Scientist: The starting design is a 64-residue minibinder: GSEEREVRLLERLRQALLERIYERFDEVAKEKFKGGFFTVEVRADFLIARYKAELMERLRREEQ

Its target is a YbgC/FadM family acyl-CoA thioesterase from Gammaproteobacteria: MQSDNKNPVFSQVYRVYYEDTDAGGVIYHSNYLKFMERVRTEWLRSFGYSQHELAKEGLLFVVYSIALRYLAPGRLDDELIVTATVKEAKRASFVFFQQIYKQCVDGDNVLLCEGDVRLSLIDGVHFKSKPLPVGFIDKFLS

Structure prediction before any mutation:
């Protein structure tokens, strides 16, 4: 059986709190992006990179573009599974495909939203795009 | 030191860029949401240019 050529899926679980929701208890649309950003931060950390330590080396990941498909609302007290998969990696950028599911105790999880987030690596010292470190790419594509 | 201050400023300006993207996302979502699919695309090369300009401006002010 041939295995897929997909990169590993990384995920985290978050509980939805009042601060994440509007007055009707529905998650703010941009809050899905905040959950996604936290997952990308923890993904980076799992390879031994801290965003703060990278910033001290003059390396910053900034969002270049976002394309999000909203499928169903999430609400207060939902438990969310937020995923991140590297979809594409290039010299100075890469794309995550990210999904957010509502975790259900007694049934299938429900996909709430999904989308692509393109990041650009910036050299903060020279304020220019910077190629990804060679060993960095290998850690998540192999 | 001034290096540490510059790192903190870089991090703050990065976060400010993200917050502008989040605000744009909410604006588009309010206009397009009819219970279906929508896409927010922010082309950040213009926003990154403003981020760099703001960084340079803040560094100049802090050196006064």
């Amino acid at each position: 059986m041939q295995s897929d050529n997909k990169n590993p899926v990384f995920s985290q679980v978050y509980r939805v709190y009042y601060e994440d929701t509007d007055a009707g208890g529905v998650i703010y649309h941009s809050n899905y992006l905040k959950f996604m950003e936290r997952v990308r931060t923890e993904w980076l950390r799992s390879f031994g990179y801290s965003q703060h330590e990278l910033a001290k080396e003059g390396l910053l990941f900034v969002v270049y573009s976002i394309a999000l498909r909203y499928l169903a609302p999430g609400r207060l007290d939902d438990e969310l599974i937020v995923t991140a998969t590297v979809k594409e990696a290039k010299r100075a950028s890469f794309v995550f495909f990210q999904q957010i599911y509502k975790q259900c105790v007694d049934g299938d999880n429900v996909l709430l939203c999904e989308g692509d987030v393109r990041l650009s690596l910036i050299d903060g010292v020279h304020f220019k795009s910077k190629p990804l470190p060679v060993g960095f790419i290998d850690k998540f594509l192999s | 030191g001034s290096e540490e201050r510059e790192v903190r400023l870089l991090e703050r300006l990065r976060q400010a860029l993200l917050e502008r993207i989040y605000e744009r996302f909410d604006e588009v979502a309010k206009e397009k949401f009819k219970g279906g699919f929508f896409t927010v695309e922010v082309r950040a090369d213009f926003l990154i240019a403003r981020y760099k300009a703001e960084l340079m401006e803040r560094l100049r002010r802090e050196e006064q």

How does the binder sit?

Colleague: Every structure and binding effect here is computed, so each is a plausible estimate rather than a measurement. The binder's first helix supplies most of the contacts. Its R14 forms a salt bridge with target E37 and hydrogen bonds with target Q51 and the F61 backbone, while its hydrophobic residues rest on target L60, V62 and V63. A binder strand and the following loop run beside the target strand from Y64 to Y70, and the second helix covers target F127.

Scientist: Binder D45, in that loop, rests against target Y64. What does D45H do?

Colleague: The variant ranks about the same, so the starting design stays. Histidine also lies against target Y64, suggesting that this contact needs no negative charge.

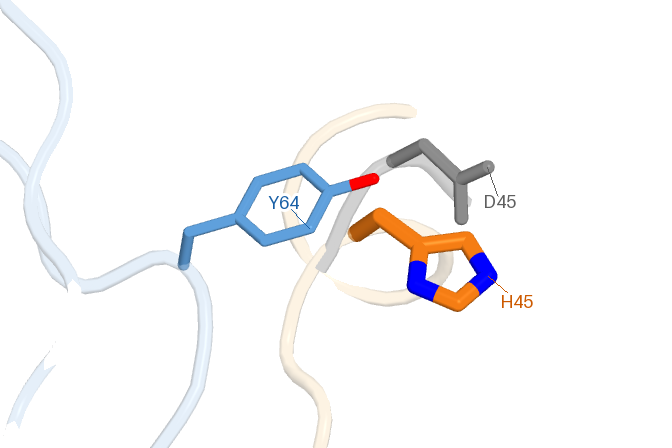
D45H beside target Y64, with the old side chain gray, the new one orange and the target's residues blue. Throughout, dashed lines are the polar contacts of just the one model drawn; a bond that most other predictions lack is treated as absent in the text.

Scientist: Binder Y22, on the first helix, lies across target S30, L33 and K34. How about Y22N?

Colleague: Predicted binding is weaker, and the variant cannot be placed reliably. Asparagine may be too short to preserve the packing against that target helix.

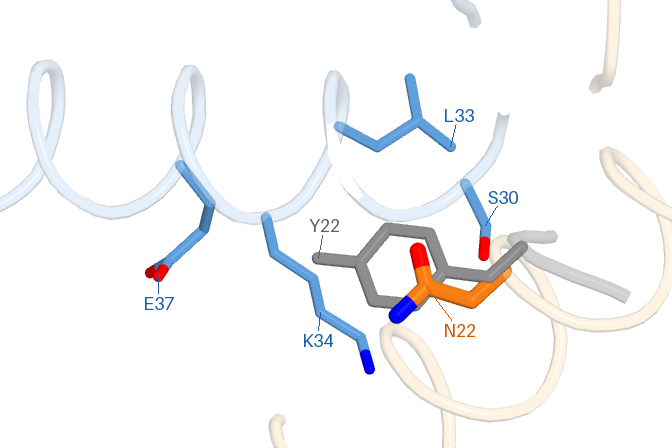
Y22N with target S30, L33, K34 and E37.

Scientist: And Y22H, which offers those same residues a different ring?

Colleague: It ranks worse, again with an uncertain pose. A ring alone apparently does not suffice, perhaps because histidine lacks tyrosine's reach and adds no compensating attraction.

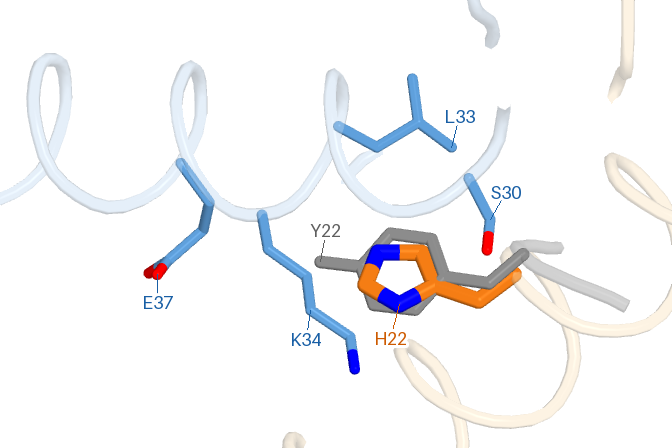
Y22H with target S30, L33, K34 and E37.

Scientist: Binder E3, early in the first helix, has no lasting contact with the target. What if E3R reverses its charge?

Colleague: That is predicted to be tolerated, with no gain, so E3 stays. Arginine finds no steady partner either, which probably explains the indifference.

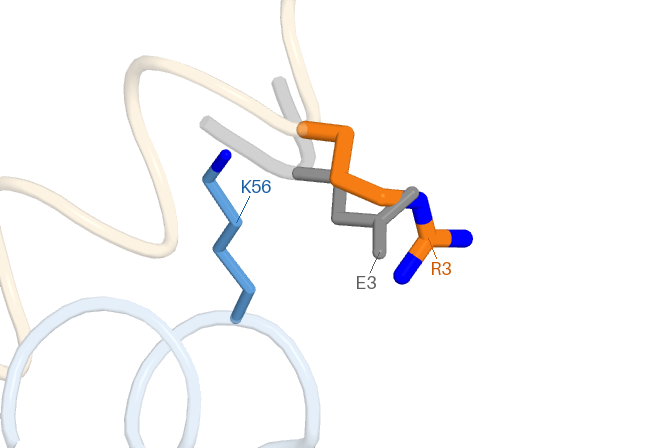
E3R with target K56.

Scientist: Binder I48 sits in a loop against target V62 and Y64. What happens with I48W?

Colleague: Computed binding is essentially unchanged, and the replacement is not kept. Tryptophan holds on to target V62 and trades Y64 for I122, while binder R14 picks up target L60. The larger side chain seems to redistribute the packing without improving it.

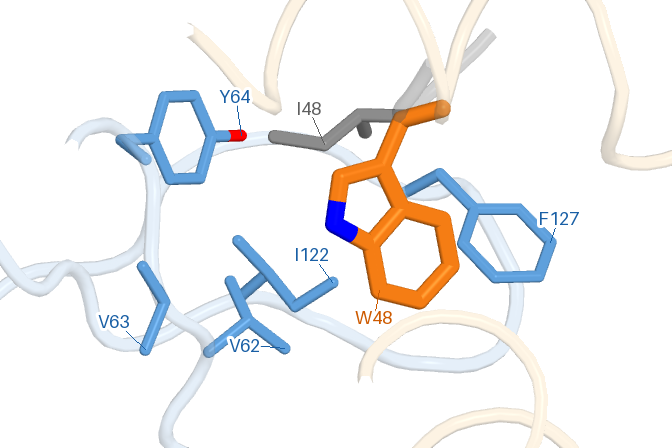
I48W among target V62, V63, Y64, I122 and F127.

Scientist: Binder V42, in the strand, only grazes target Y64, S65 and I66. What about V42S?

Colleague: Predicted affinity is lower, and no dependable pose emerges. Those faint contacts do not explain it. Valine's branched side chain favors strands, so it may support the binder's own structure.

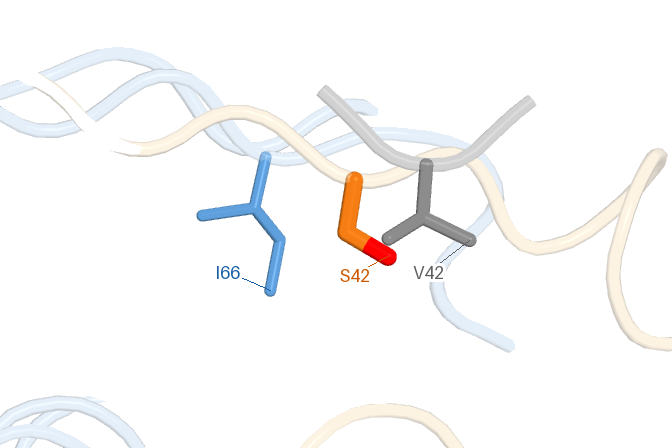
V42S beside target I66.

Scientist: On the first helix, binder E11 hydrogen-bonds to target H52 and leans on both H52 and A55. How does E11N fare?

Colleague: Computed binding goes down. Asparagine loses those contacts and merely brushes target L60, and binder R14 loses its hydrogen bond to the target F61 backbone. Glutamate's greater length and its charge probably help seat this part of the helix.

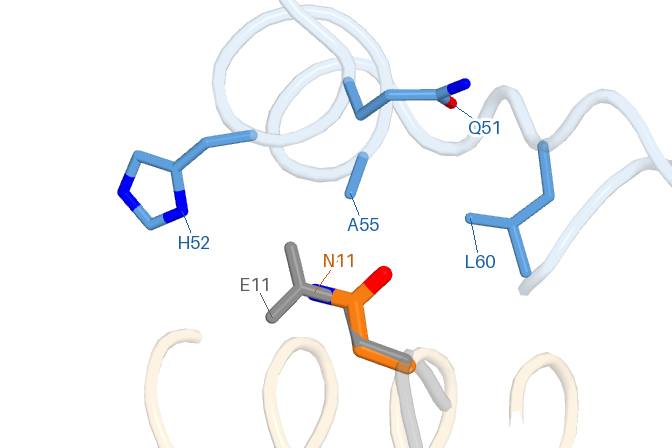
E11N with target Q51, H52, A55 and L60.

Scientist: Binder E41, in the strand, makes only glancing contact with target I66. What does E41L give?

Colleague: A variant that ranks worse. Leucine settles against target A67, but binder L17 and I48 both lose target V62. The local gain may come at the expense of the fit elsewhere.

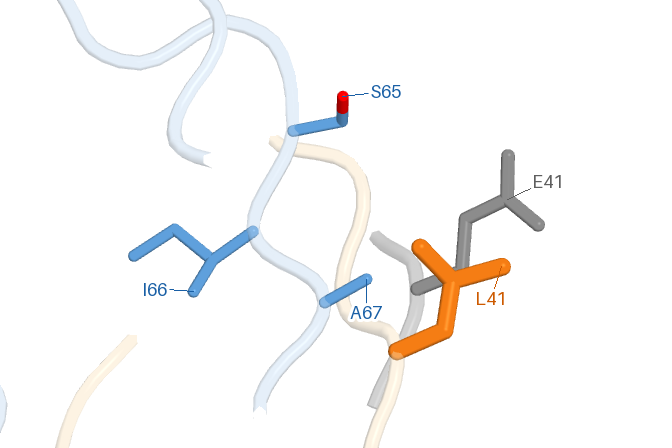
E41L beside target S65, I66 and A67.

Scientist: Binder K52, on the second helix, rests on target F127. How does K52M compare?

Colleague: It ranks level with the best design so far and is not adopted. Methionine touches target I122 as well as F127, and binder L10 and R14 gain contacts. However, binder L17 leaves target V62 and binder L55 leaves target F127, so the changes may cancel.

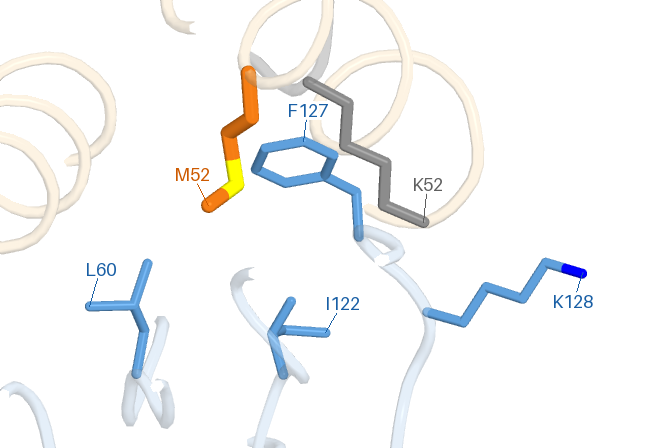
K52M with target L60, I122, F127 and K128.

Scientist: Binder F33 is a loop residue with no consistent partner on the target. What about F33Q?

Colleague: Predicted affinity hardly moves, and F33 remains. Glutamine just skims target H29, so neither side chain appears to contribute much in this setting.

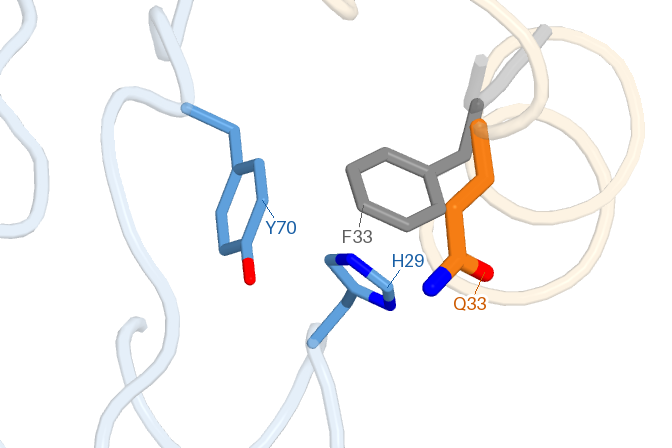
F33Q with target H29 and Y70.

Scientist: Binder F25, on the first helix, nestles among target H29, L33 and L68. What if F25Y adds a hydroxyl?

Colleague: The replacement is predicted to be damaging. Tyrosine keeps those neighbors and adds packing and a hydrogen bond with target Y70. Elsewhere, target F127 gains binder L13 but loses binder L55, and target V62 loses binder L17. The new bond may not repay the cost of burying a polar group and shifting the packing.

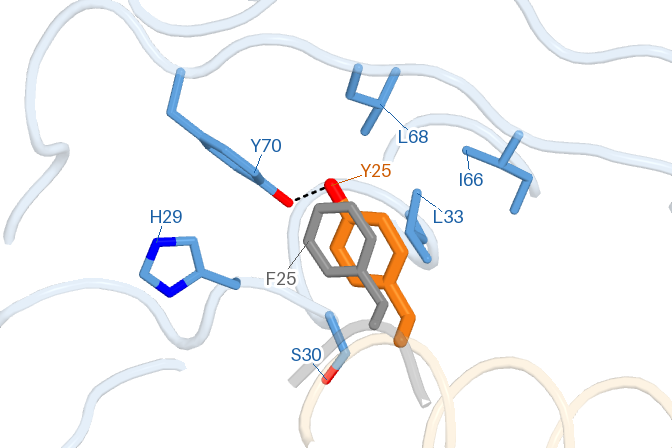
F25Y among target H29, S30, L33, I66, L68 and Y70.

Scientist: Binder F38, in the strand, contacts target H29 and Y70. How does F38W do?

Colleague: It ranks worse. Tryptophan retains both contacts and its backbone hydrogen-bonds to that of target Y70, while binder I48 loses target V62. The contacts give no clear explanation, though the extra bulk could disturb the fit.

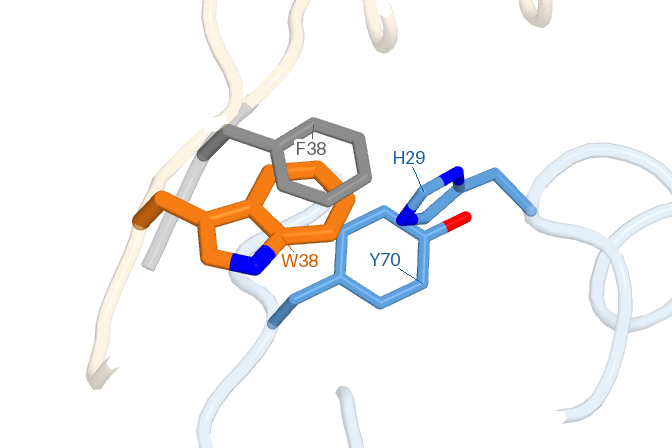
F38W near target H29 and Y70, with the old binder laid onto the new pose.

Scientist: Back at binder V42, with its light touch on target Y64, S65 and I66, what does V42A do?

Colleague: Predicted binding is weaker, and the binder's placement is uncertain. Since alanine is nonpolar, serine's hydroxyl is unlikely to be the whole problem. Both lack valine's bulk and its preference for strands.

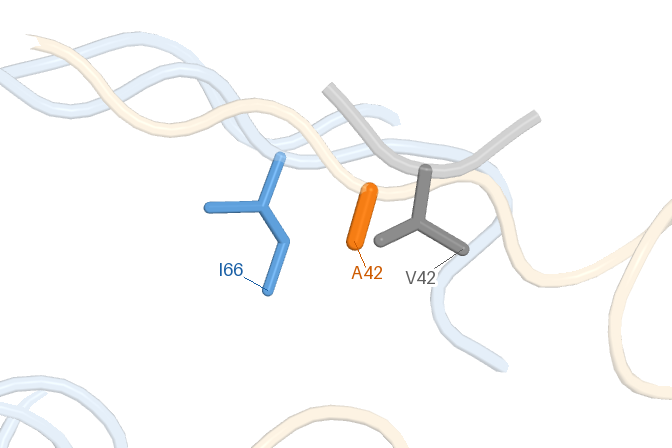
V42A beside target I66.

Scientist: Binder F37, in the loop before the strand, scarcely reaches target Y70. What comes of F37K?

Colleague: Computed binding goes up, and this becomes the best design so far. Lysine lies against target L71, although binder M56 loses target F127. A flexible chain with a charged tip may suit this edge, offering its carbons for packing while its amine stays in water.

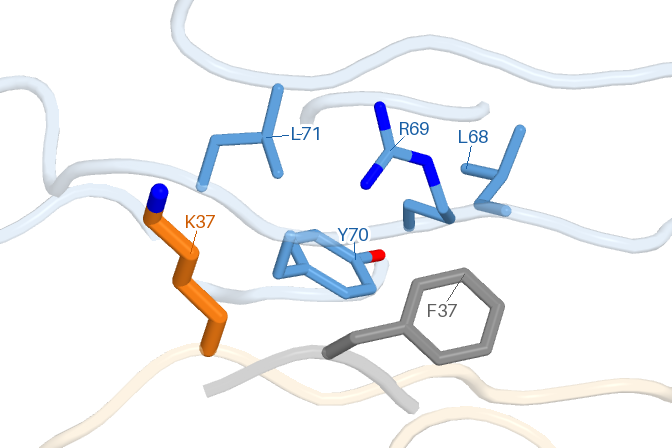
F37K with target L68, R69, Y70 and L71.

Scientist: With F37K in place, binder K52 still rests on target F127. What about K52I?

Colleague: Predicted affinity is higher, so the best design so far now carries F37K+K52I. Isoleucine keeps target F127. Binder R14 gains packing with target Q51 and binder L47 with target Y64, while binder I21 and D45 lose target V63 and Y64, respectively. Methionine makes no difference here in the starting design, so the compact branched shape may matter more than simply removing the charge.

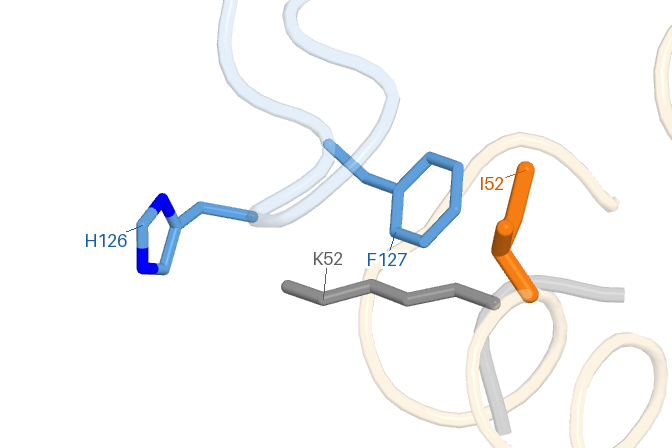
K52I beside target H126 and F127.

Scientist: Binder T39, in the strand, lightly brushes target L68 and R69. What does T39E change?

Colleague: Computed binding holds steady, and T39 stays. Glutamate lies against target R69 but shows no salt bridge, which may be why the opposite charges bring no benefit.

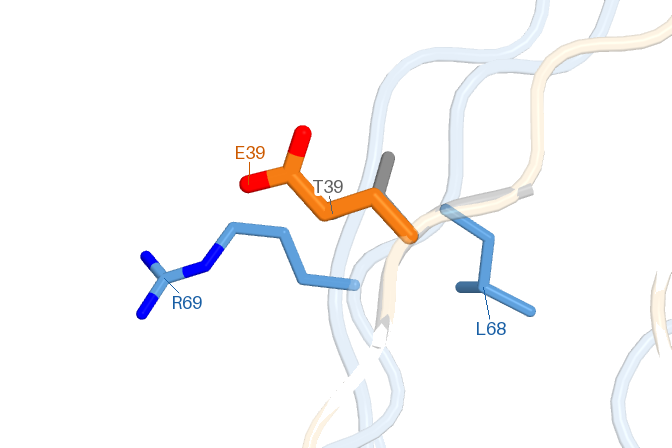
T39E beside target L68 and R69.

Scientist: Binder Y22 still spans target S30, L33 and K34. How does Y22E fare?

Colleague: It is predicted to be advantageous and joins the best design so far. Glutamate preserves the packing with target L33 and K34 and forms a salt bridge to K34. Binder I21 gains target V63 and I66, and binder R43 gains target Y64, though binder E11 loses target A55. The charge pair probably supplies what asparagine and histidine cannot, although those variants also lack F37K+K52I.

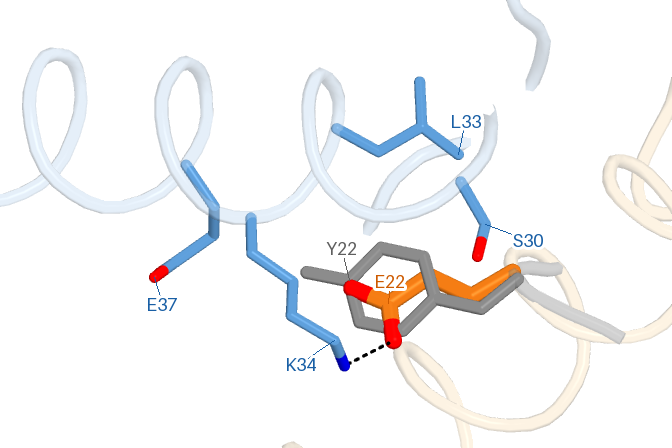
Y22E with target S30, L33, K34 and E37.

Scientist: Binder F38 now touches target H29 and Y70 and shares a backbone hydrogen bond with Y70. What happens with F38G?

Colleague: Computed binding goes down, so F38 stays. Glycine keeps the backbone bond but loses the side-chain packing, and target Y70 gains binder F33 while losing binder V40. With tryptophan also ranking worse, phenylalanine seems a good size for this spot. Glycine may loosen the strand as well.

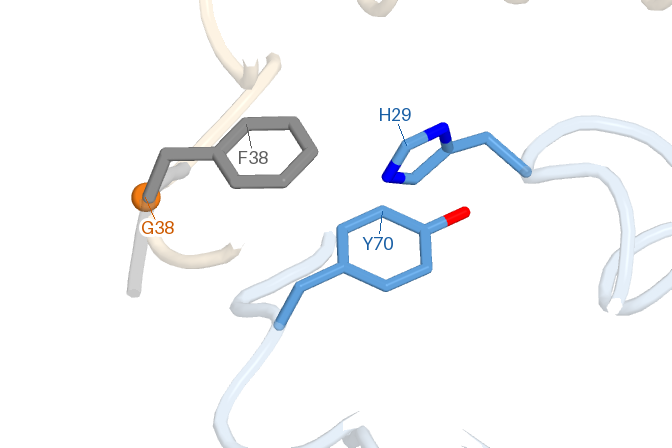
F38G with target H29 and Y70.

Scientist: Which design is best overall?

Colleague: Y22E+F37K+K52I, which ranks far better than the start and has a confidently predicted interface: GSEEREVRLLERLRQALLERIEERFDEVAKEKFKGGKFTVEVRADFLIARYIAELMERLRREEQ

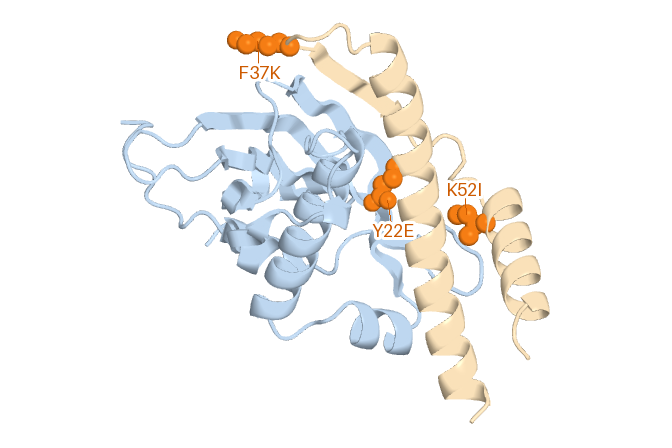
The final complex, with the target pale blue, the binder pale orange and the side chains that differ from the start as orange spheres.

Scientist: So what does this target want from a binder?

Colleague: The predictions favor a helix that combines hydrophobic packing with polar side chains long enough to reach their partners. Binder E11, R14 and E22 pair with target H52, E37 and K34, respectively, while binder I21 and F25 cover the nonpolar surface around target L33, V63, I66 and L68.

They also favor a strand paired along the target's own, with the backbones of binder F38, V40, V42 and A44 bonding to target Y70, L68, I66 and Y64. Among the residues compared, the binder does best with phenylalanine at 38, valine at 42, lysine at 37 beside target L71, and isoleucine at 52 against target F127.

In the binder, they disfavor shortening E11, asparagine or histidine at 22, a hydroxyl on F25, leucine at 41, shrinking V42, and either tryptophan or glycine at 38. An added hydrogen bond or hydrophobic contact can accompany weaker predicted binding, so each replacement needs judging against the whole interface.